# Fitting an antibody to a bacterial DUF3088 protein

This site on a bacterial DUF3088 family protein poses a mixed chemical problem. A loop with exposed nonpolar groups lies beside a short strand and a helix bearing both kinds of charge, and an antibody Fv must accommodate them together. Nothing here rests on binding measurements: every structure and outcome is a prediction.

Target sequence: MAKDILFTLAAGFTRDLQGPLYCPECAITEGLLHYHPELRERLDVRTIDFKRPRPEIVALLGETNQDCPCLIVAEPAKADGLPVSTFEDKTFINDHKAIIEYLARNYGTSRPAHD

Starting Fv: VH: QVQLQQSDAELVKPGASVKISCKASGYTFTNDEMHWAKQKPEQGLEWIGYINPESGSTKYNEKFKGKATLTADKSSSTAYMQLNSLTSEDSAVYFCKRRGLEHWGQGTTLTVSS VL: DIQMTQSPASLSVSVGETVTITCRASENIDGILAWYQQKQGKSPQLLVYAASILNDGVPSRFSGSGSGTQYSLKINSLQSEDFGSYYCQHFKSVPWTFGGGTRLEIK

This is the structural model for those sequences.
Amino acid sequence: MAKDILFTLAAGFTRDLQGPLYCPECAITEGLLHYHPELRERLDVRTIDFKRPRPEIVALLGETNQDCPCLIVAEPAKADGLPVSTFEDKTFINDHKAIIEYLARNYGTSRPAHD
Amino acid sequence: QVQLQQSDAELVKPGASVKISCKASGYTFTNDEMHWAKQKPEQGLEWIGYINPESGSTKYNEKFKGKATLTADKSSSTAYMQLNSLTSEDSAVYFCKRRGLEHWGQGTTLTVSS
Amino acid sequence: DIQMTQSPASLSVSVGETVTITCRASENIDGILAWYQQKQGKSPQLLVYAASILNDGVPSRFSGSGSGTQYSLKINSLQSEDFGSYYCQHFKSVPWTFGGGTRLEIK
Repeated sequence: MAKDILFTLAAGFTRDLQGPLYCPECAITEGLLHYHPELRERLDVRTIDFKRPRPEIVALLGETNQDCPCLIVAEPAKADGLPVSTFEDKTFINDHKAIIEYLARNYGTSRPAHD
Repeated sequence: QVQLQQSDAELVKPGASVKISCKASGYTFTNDEMHWAKQKPEQGLEWIGYINPESGSTKYNEKFKGKATLTADKSSSTAYMQLNSLTSEDSAVYFCKRRGLEHWGQGTTLTVSS
Repeated sequence: DIQMTQSPASLSVSVGETVTITCRASENIDGILAWYQQKQGKSPQLLVYAASILNDGVPSRFSGSGSGTQYSLKINSLQSEDFGSYYCQHFKSVPWTFGGGTRLEIK
């Protein structure tokens, strides 16, 4: 059975001569990986470089869908009731709130305290 | 910009059939299920079923088996719903809806009148 | 099939009031539920998904809550643009049934 794929950006990048930086939304998903370390065995976690193009994402989701964090869903029914996007035969989530809910639903991870 | 453009309103007699179209643009039509829903005036929405446009496979709400037939034409990026043996109970607005939560067609009003 | 019982069926309220609409599922749906707003003559628009997550661009006066079989949509300080119909829908299993709807009218 194929694993869900979670793309995150490596921290410590430079943008417009400013650095070191990190992606705030990716940090939320990295925090879940820290709180729930078993996720690294259950997900295909891919940490990639900030600089575009991002060839691993482009190969799967095309040039217009390179935002991170991004979760490619192996079994589309597991994302029922979430806002999803599609590219070719791939279903993916690139909204961090929906990714967190997907992980909570399907992997038993914790949910954010009070919004 | 994802758009689902449905065919115009229909006025038909009982016993006839009708075919409602839903033309997709702004995404790859074959990559996503097309869902259909019925809304009667002053009533709630009912989920009818979906079609996978790539494979042609369908899934129906049991209530609509035999009433509705879903098809898709890859070459025109158009999904179709045929409704058979029409009665006044079939008078409703029918929506196509892309998989996911946000993209709906504008609706097609069907009036079945004796 | 999972049935969704939505209440009230209709409601007349004044601008500025707080409104609560409920949906009860016939069995546990694990929060796999969306709320929609539908203006007359228009298609439904997503307000809330996963029972409590507000869709982007939806005003913060809307909120969703609930678990198991009981779910609510709350509109604080109702605005004139909020009238219309509201629906819940579950996505736990096929068929993805809707609630019967709530018509919200301005008094």

HC and LC mark the antibody's heavy and light chains, each numbered sequentially; unprefixed residues in contact descriptions belong to the target. Each candidate is compared with the reference, the best design so far.

## The light-chain framework and the CDR3 loops

What does LC Y49R do?

Result: It is predicted to impair binding severely. The framework tyrosine rests against L82, P83 and A98, whereas the arginine candidate cannot be docked reliably. A flexible, charged chain is probably a poor replacement for a flat ring on this nonpolar patch.

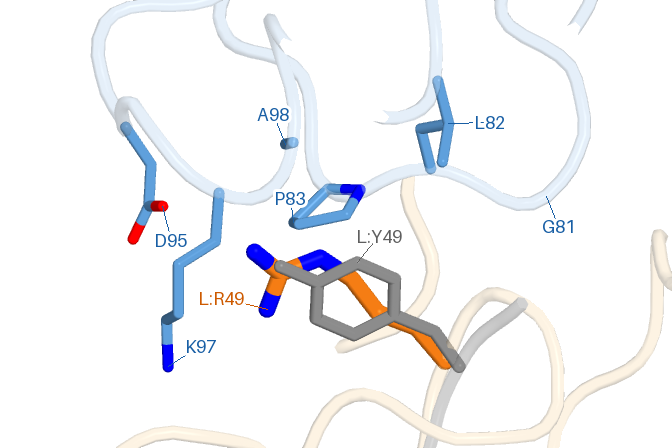
LC Y49R overlaid on the reference pose near L82, P83 and A98, with the old side chain gray, the new one orange and target residues blue. These views use one predicted model apiece and draw its polar contacts as dashes; the text goes by what most predictions agree on, which may be fewer bonds.

How does the charge reversal HC E102K fare?

Result: Predicted binding improves, and this candidate becomes the reference. In CDR-H3, glutamate only grazes P83, while lysine settles against it. Lysine's longer hydrocarbon stretch may suit the proline ring; no new salt bridge appears.

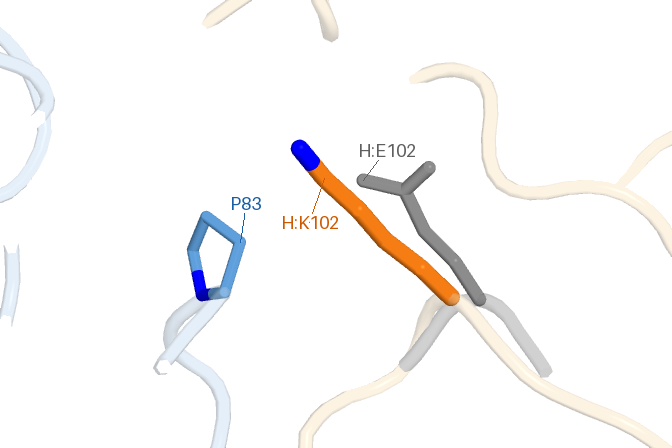
HC E102K beside target P83.

What follows from LC W96Q?

Result: The substitution is predicted to impair binding. The CDR-L3 tryptophan lies against D80, but glutamine makes no lasting contact. HC R99 gains a hydrogen bond to T91, apparently too little to offset the lost ring surface.

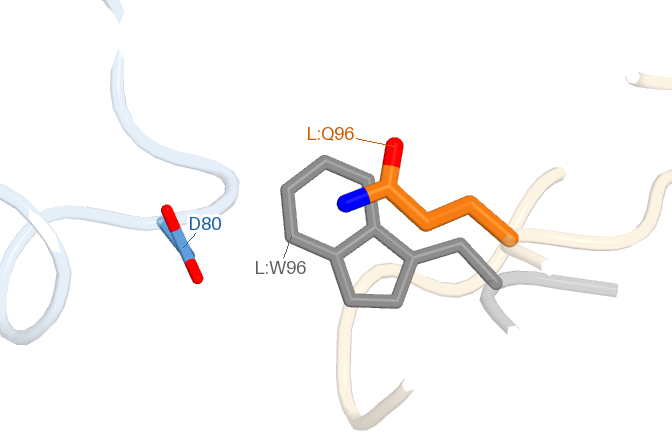
LC W96Q beside target D80.

What about LC V94Y, in the same loop?

Result: This is predicted to improve binding and is carried forward. Neither valine nor tyrosine touches the target consistently, so the contacts leave the gain unexplained.

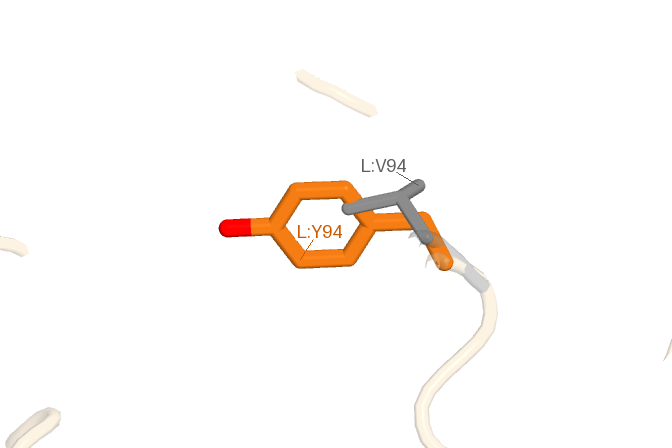
LC V94Y, with no target residue close enough to draw.

How does HC L101M compare?

Result: Predicted binding is essentially unchanged, so leucine stays. Leucine covers G81 and L82 from CDR-H3, and methionine also reaches P83. Either nonpolar chain seems adequate, with no evident benefit from the extra reach.

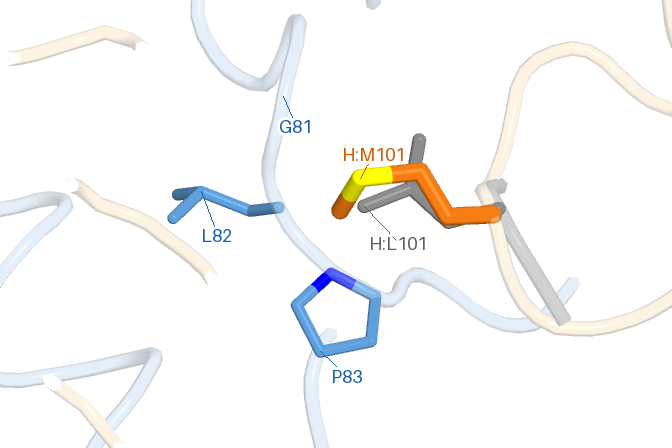
HC L101M with target G81, L82 and P83.

## The strand, the helix and their neighbors

What happens with HC Y27R in CDR-H1?

Result: It is predicted to improve binding and joins the reference. Tyrosine brushes T86, and arginine merely brushes F87. Around them, HC T28 comes to rest on T86, and HC D32 hydrogen-bonds to that threonine in place of HC R98. The benefit may therefore come indirectly, from the loop resettling.

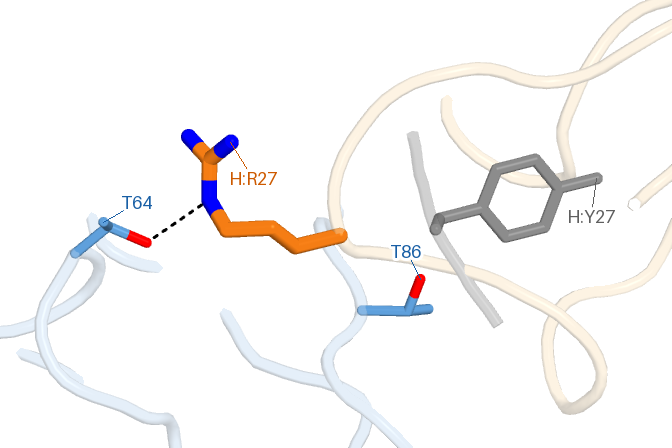
HC Y27R near target T64 and T86.

What is the effect of LC I53R?

Result: The candidate is predicted to impair binding greatly. Isoleucine in CDR-L2 fits against K97 and E101 on the helix, while arginine only skims K97 and P112. Charged residues also have hydrocarbon stems, which isoleucine probably exploits. Arginine gives up that packing and may be repelled by K97.

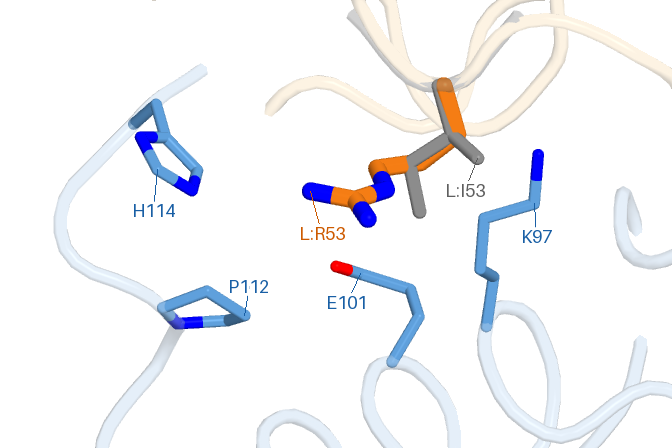
LC I53R with target K97, E101 and P112.

Where does HC R27G lead?

Result: Little changes in predicted binding, and arginine is retained. The faint F87 contact and the HC D32 hydrogen bond to T86 disappear, while HC T28 gains packing and a backbone hydrogen bond at E88. Since glycine does about as well, the earlier gain may owe more to removing tyrosine than to adding arginine.

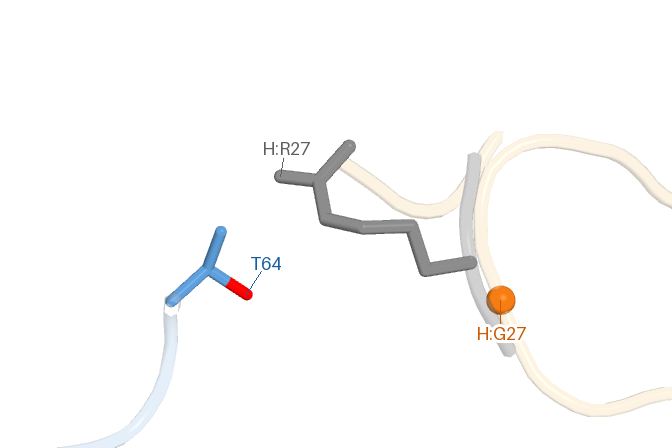
HC R27G near target T64.

How is LC Y49Q received?

Result: It is predicted to impair binding sharply. In the current reference, tyrosine hydrogen-bonds to the A98 backbone as well as covering L82, P83 and A98. Glutamine yields no dependable complex, suggesting that a neutral hydrogen-bonding group cannot replace the ring either.

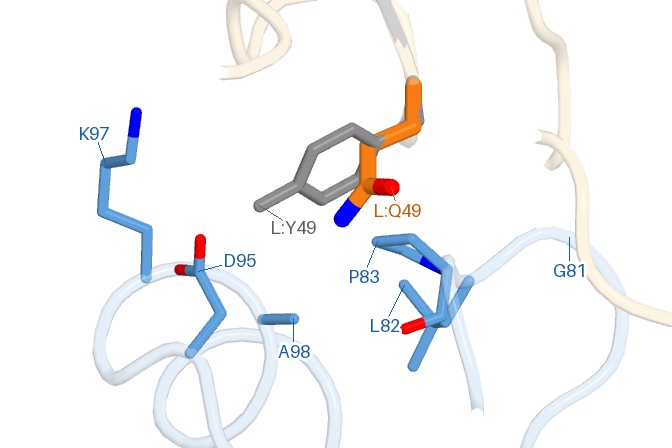
LC Y49Q overlaid on the reference pose near target L82, P83 and A98.

What comes of LC I53Y?

Result: Binding is predicted to be impaired, though less than with arginine. Tyrosine still lies against K97 and E101, and LC Y49 gains a hydrogen bond to D95. The contacts show no clear cause, but compact isoleucine may fit the helix better than either larger residue.

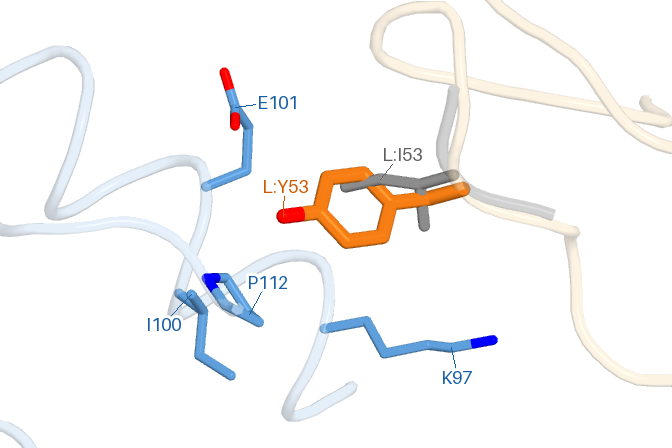
LC I53Y with target K97, I100 and E101.

And next door, LC L54Y?

Result: No appreciable change in binding is predicted, so leucine remains. Both residues hydrogen-bond to K97 through their own backbone, which probably explains why the side chain matters little.

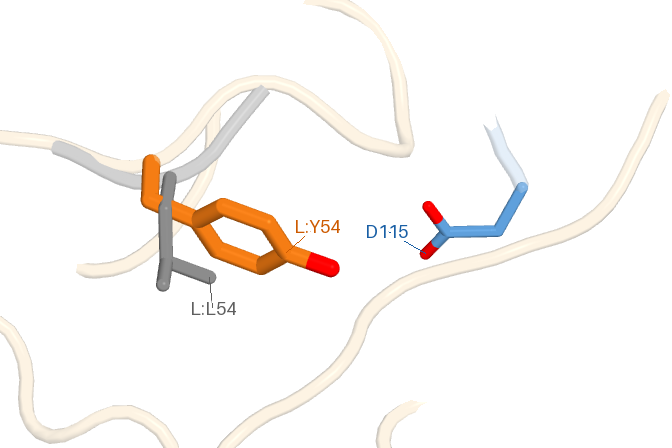
LC L54Y near target D115.

## Around the target's D80–V84 loop

What does LC F91Y do in CDR-L3?

Result: It is predicted to impair binding drastically. Phenylalanine lies over D80 and G81, where glycine's lack of a side chain lets a ring approach the backbone. With tyrosine, no trustworthy pose emerges. The added hydroxyl may lack room, or be buried without a partner.

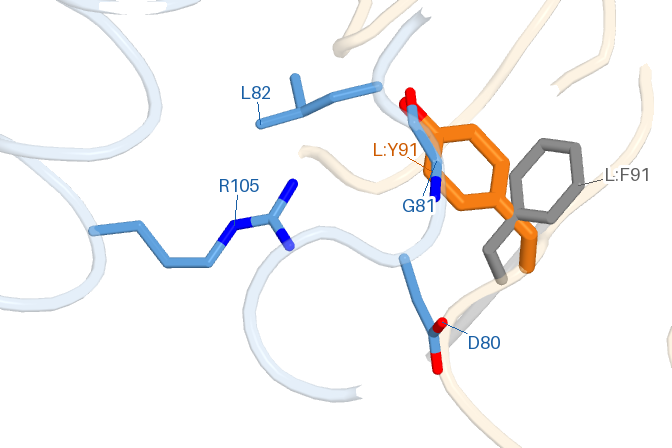
LC F91Y overlaid on the reference pose near target D80, G81, L82 and R105.

How does LC Y49K perform?

Result: This candidate is predicted to impair binding heavily. The tyrosine's contacts with L82, P83 and A98 give way to an uncertain placement of the antibody. Like arginine, lysine probably brings a costly charge to the patch without supplying a flat face.

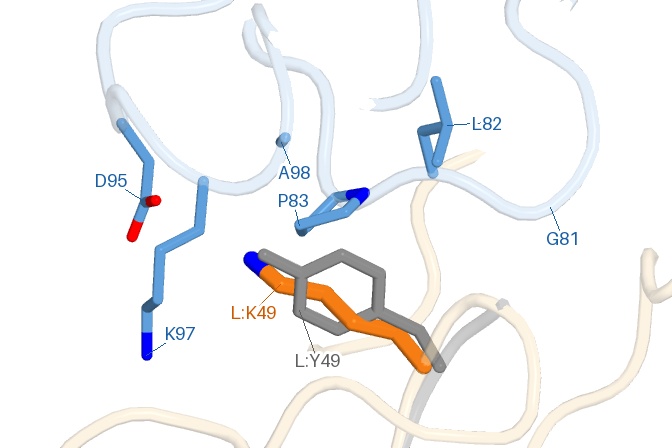
LC Y49K overlaid on the reference pose near target L82, P83 and A98.

What follows from HC G100V in CDR-H3?

Result: Predicted binding is greatly impaired. Glycine lightly touches L82 and V84; valine presses against V84, and HC D32 loses its hydrogen bond to T86. That bond also vanishes with HC R27G at little cost, so crowding, or the loss of a backbone shape that needs glycine, is the likelier cause.

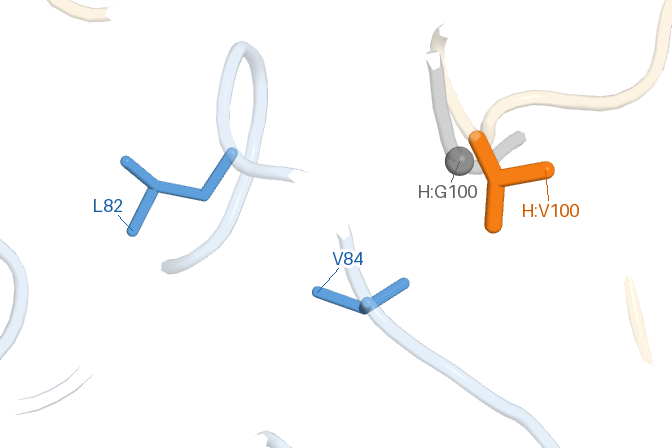
HC G100V with target L82 and V84.

What happens with LC F91M?

Result: The substitution is predicted to impair binding. Methionine keeps the G81 contact but loses D80. Although nonpolar, its narrow chain seems to cover the loop less well than a ring.

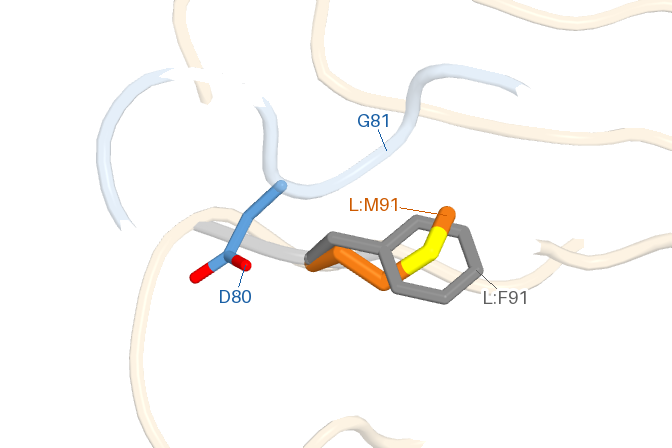
LC F91M with target D80 and G81.

What is the outcome of LC Y49V?

Result: It is predicted to impair binding markedly, and no convincing complex forms. Valine is nonpolar but probably too short to span L82, P83 and A98 as tyrosine does. Hydrophobicity alone appears insufficient.

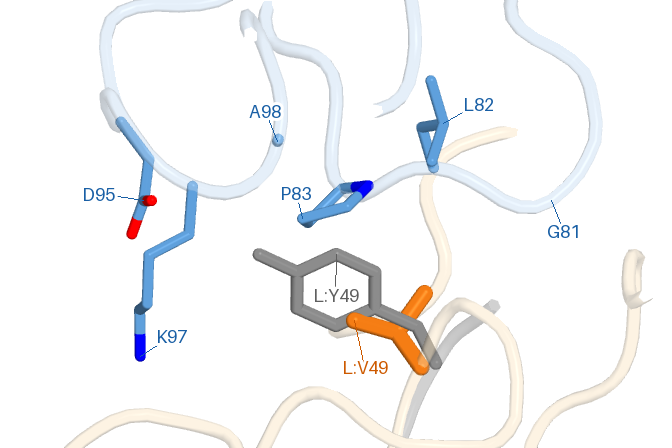
LC Y49V overlaid on the reference pose near target L82, P83 and A98.

How does LC F91H fare?

Result: Histidine is predicted to impair binding, although it touches D80 and G81 just as phenylalanine does. Its smaller, more polar ring may be harder to bury. Taken with tyrosine and methionine, this suggests that both shape and nonpolar character count.

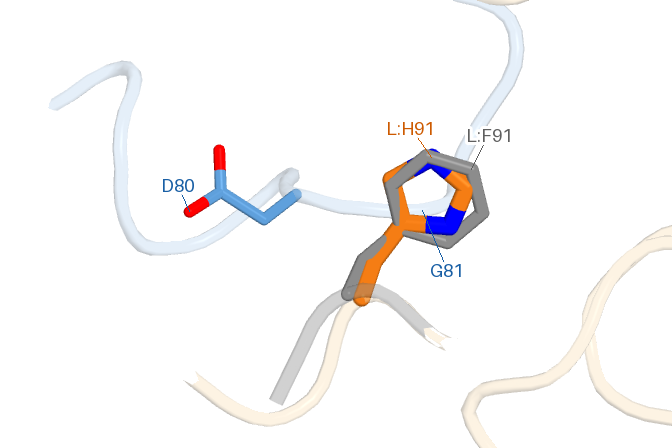
LC F91H with target D80 and G81.

What does LC Y49F change?

Result: Predicted binding stays about level, and tyrosine is kept. Phenylalanine preserves the packing on L82, P83 and A98 without the hydrogen bond to the A98 backbone; elsewhere, HC T28 leaves T86. The ring thus appears to be what matters, while the hydroxyl is dispensable.

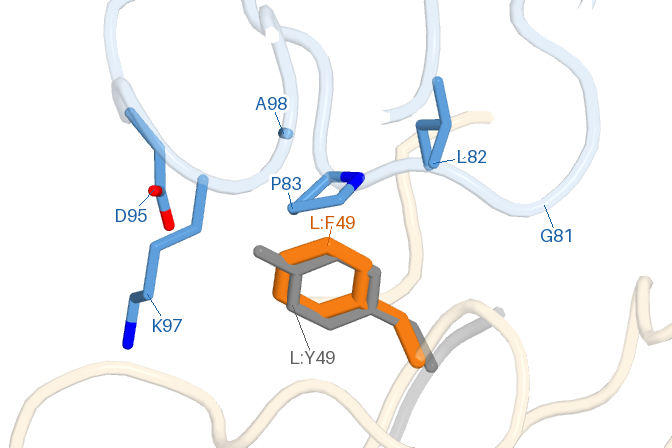
LC Y49F with target L82, P83 and A98.

## What the target's surface asks for

The best design carries HC Y27R + HC E102K + LC V94Y. It is predicted to improve binding greatly over the start, with a confidently modelled interface.

Final Fv: VH: QVQLQQSDAELVKPGASVKISCKASGRTFTNDEMHWAKQKPEQGLEWIGYINPESGSTKYNEKFKGKATLTADKSSSTAYMQLNSLTSEDSAVYFCKRRGLKHWGQGTTLTVSS VL: DIQMTQSPASLSVSVGETVTITCRASENIDGILAWYQQKQGKSPQLLVYAASILNDGVPSRFSGSGSGTQYSLKINSLQSEDFGSYYCQHFKSYPWTFGGGTRLEIK

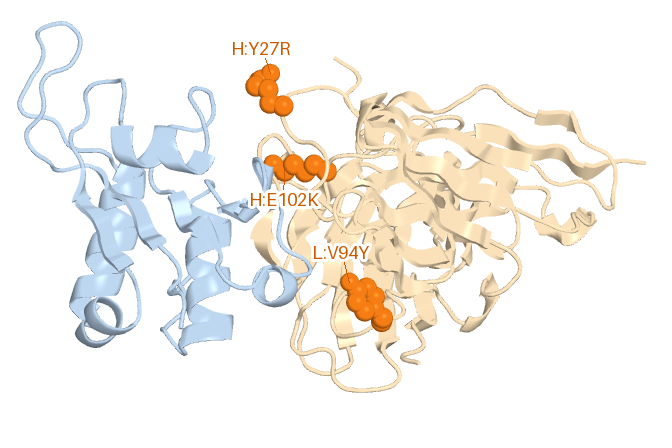
The final complex, with the target pale blue, the binder pale orange and side chains that differ from the start as orange spheres.

The predictions favor aromatic rings against the target's loop: tyrosine or phenylalanine at LC 49 over L82, P83 and A98, phenylalanine at LC 91 over D80 and G81, and tryptophan at LC 96 against D80. In CDR-H3, they favor glycine at HC 100, leucine or methionine at HC 101, and lysine over glutamate at HC 102. Along the helix, compact isoleucine at LC 53 suits K97 and E101.

Polar links also persist in the model, though their residues are never substituted: HC R99 with D80, LC D56 with K97, HC N31 with E88 and HC D32 with T86. At the margins, arginine or glycine is preferred to tyrosine at HC 27, and tyrosine to valine at LC 94, without a clear direct contact to explain either.

The predictions argue against losing the ring at LC 49 or LC 96, adding polarity or flexibility at LC 91, and putting more bulk at LC 53 or HC 100.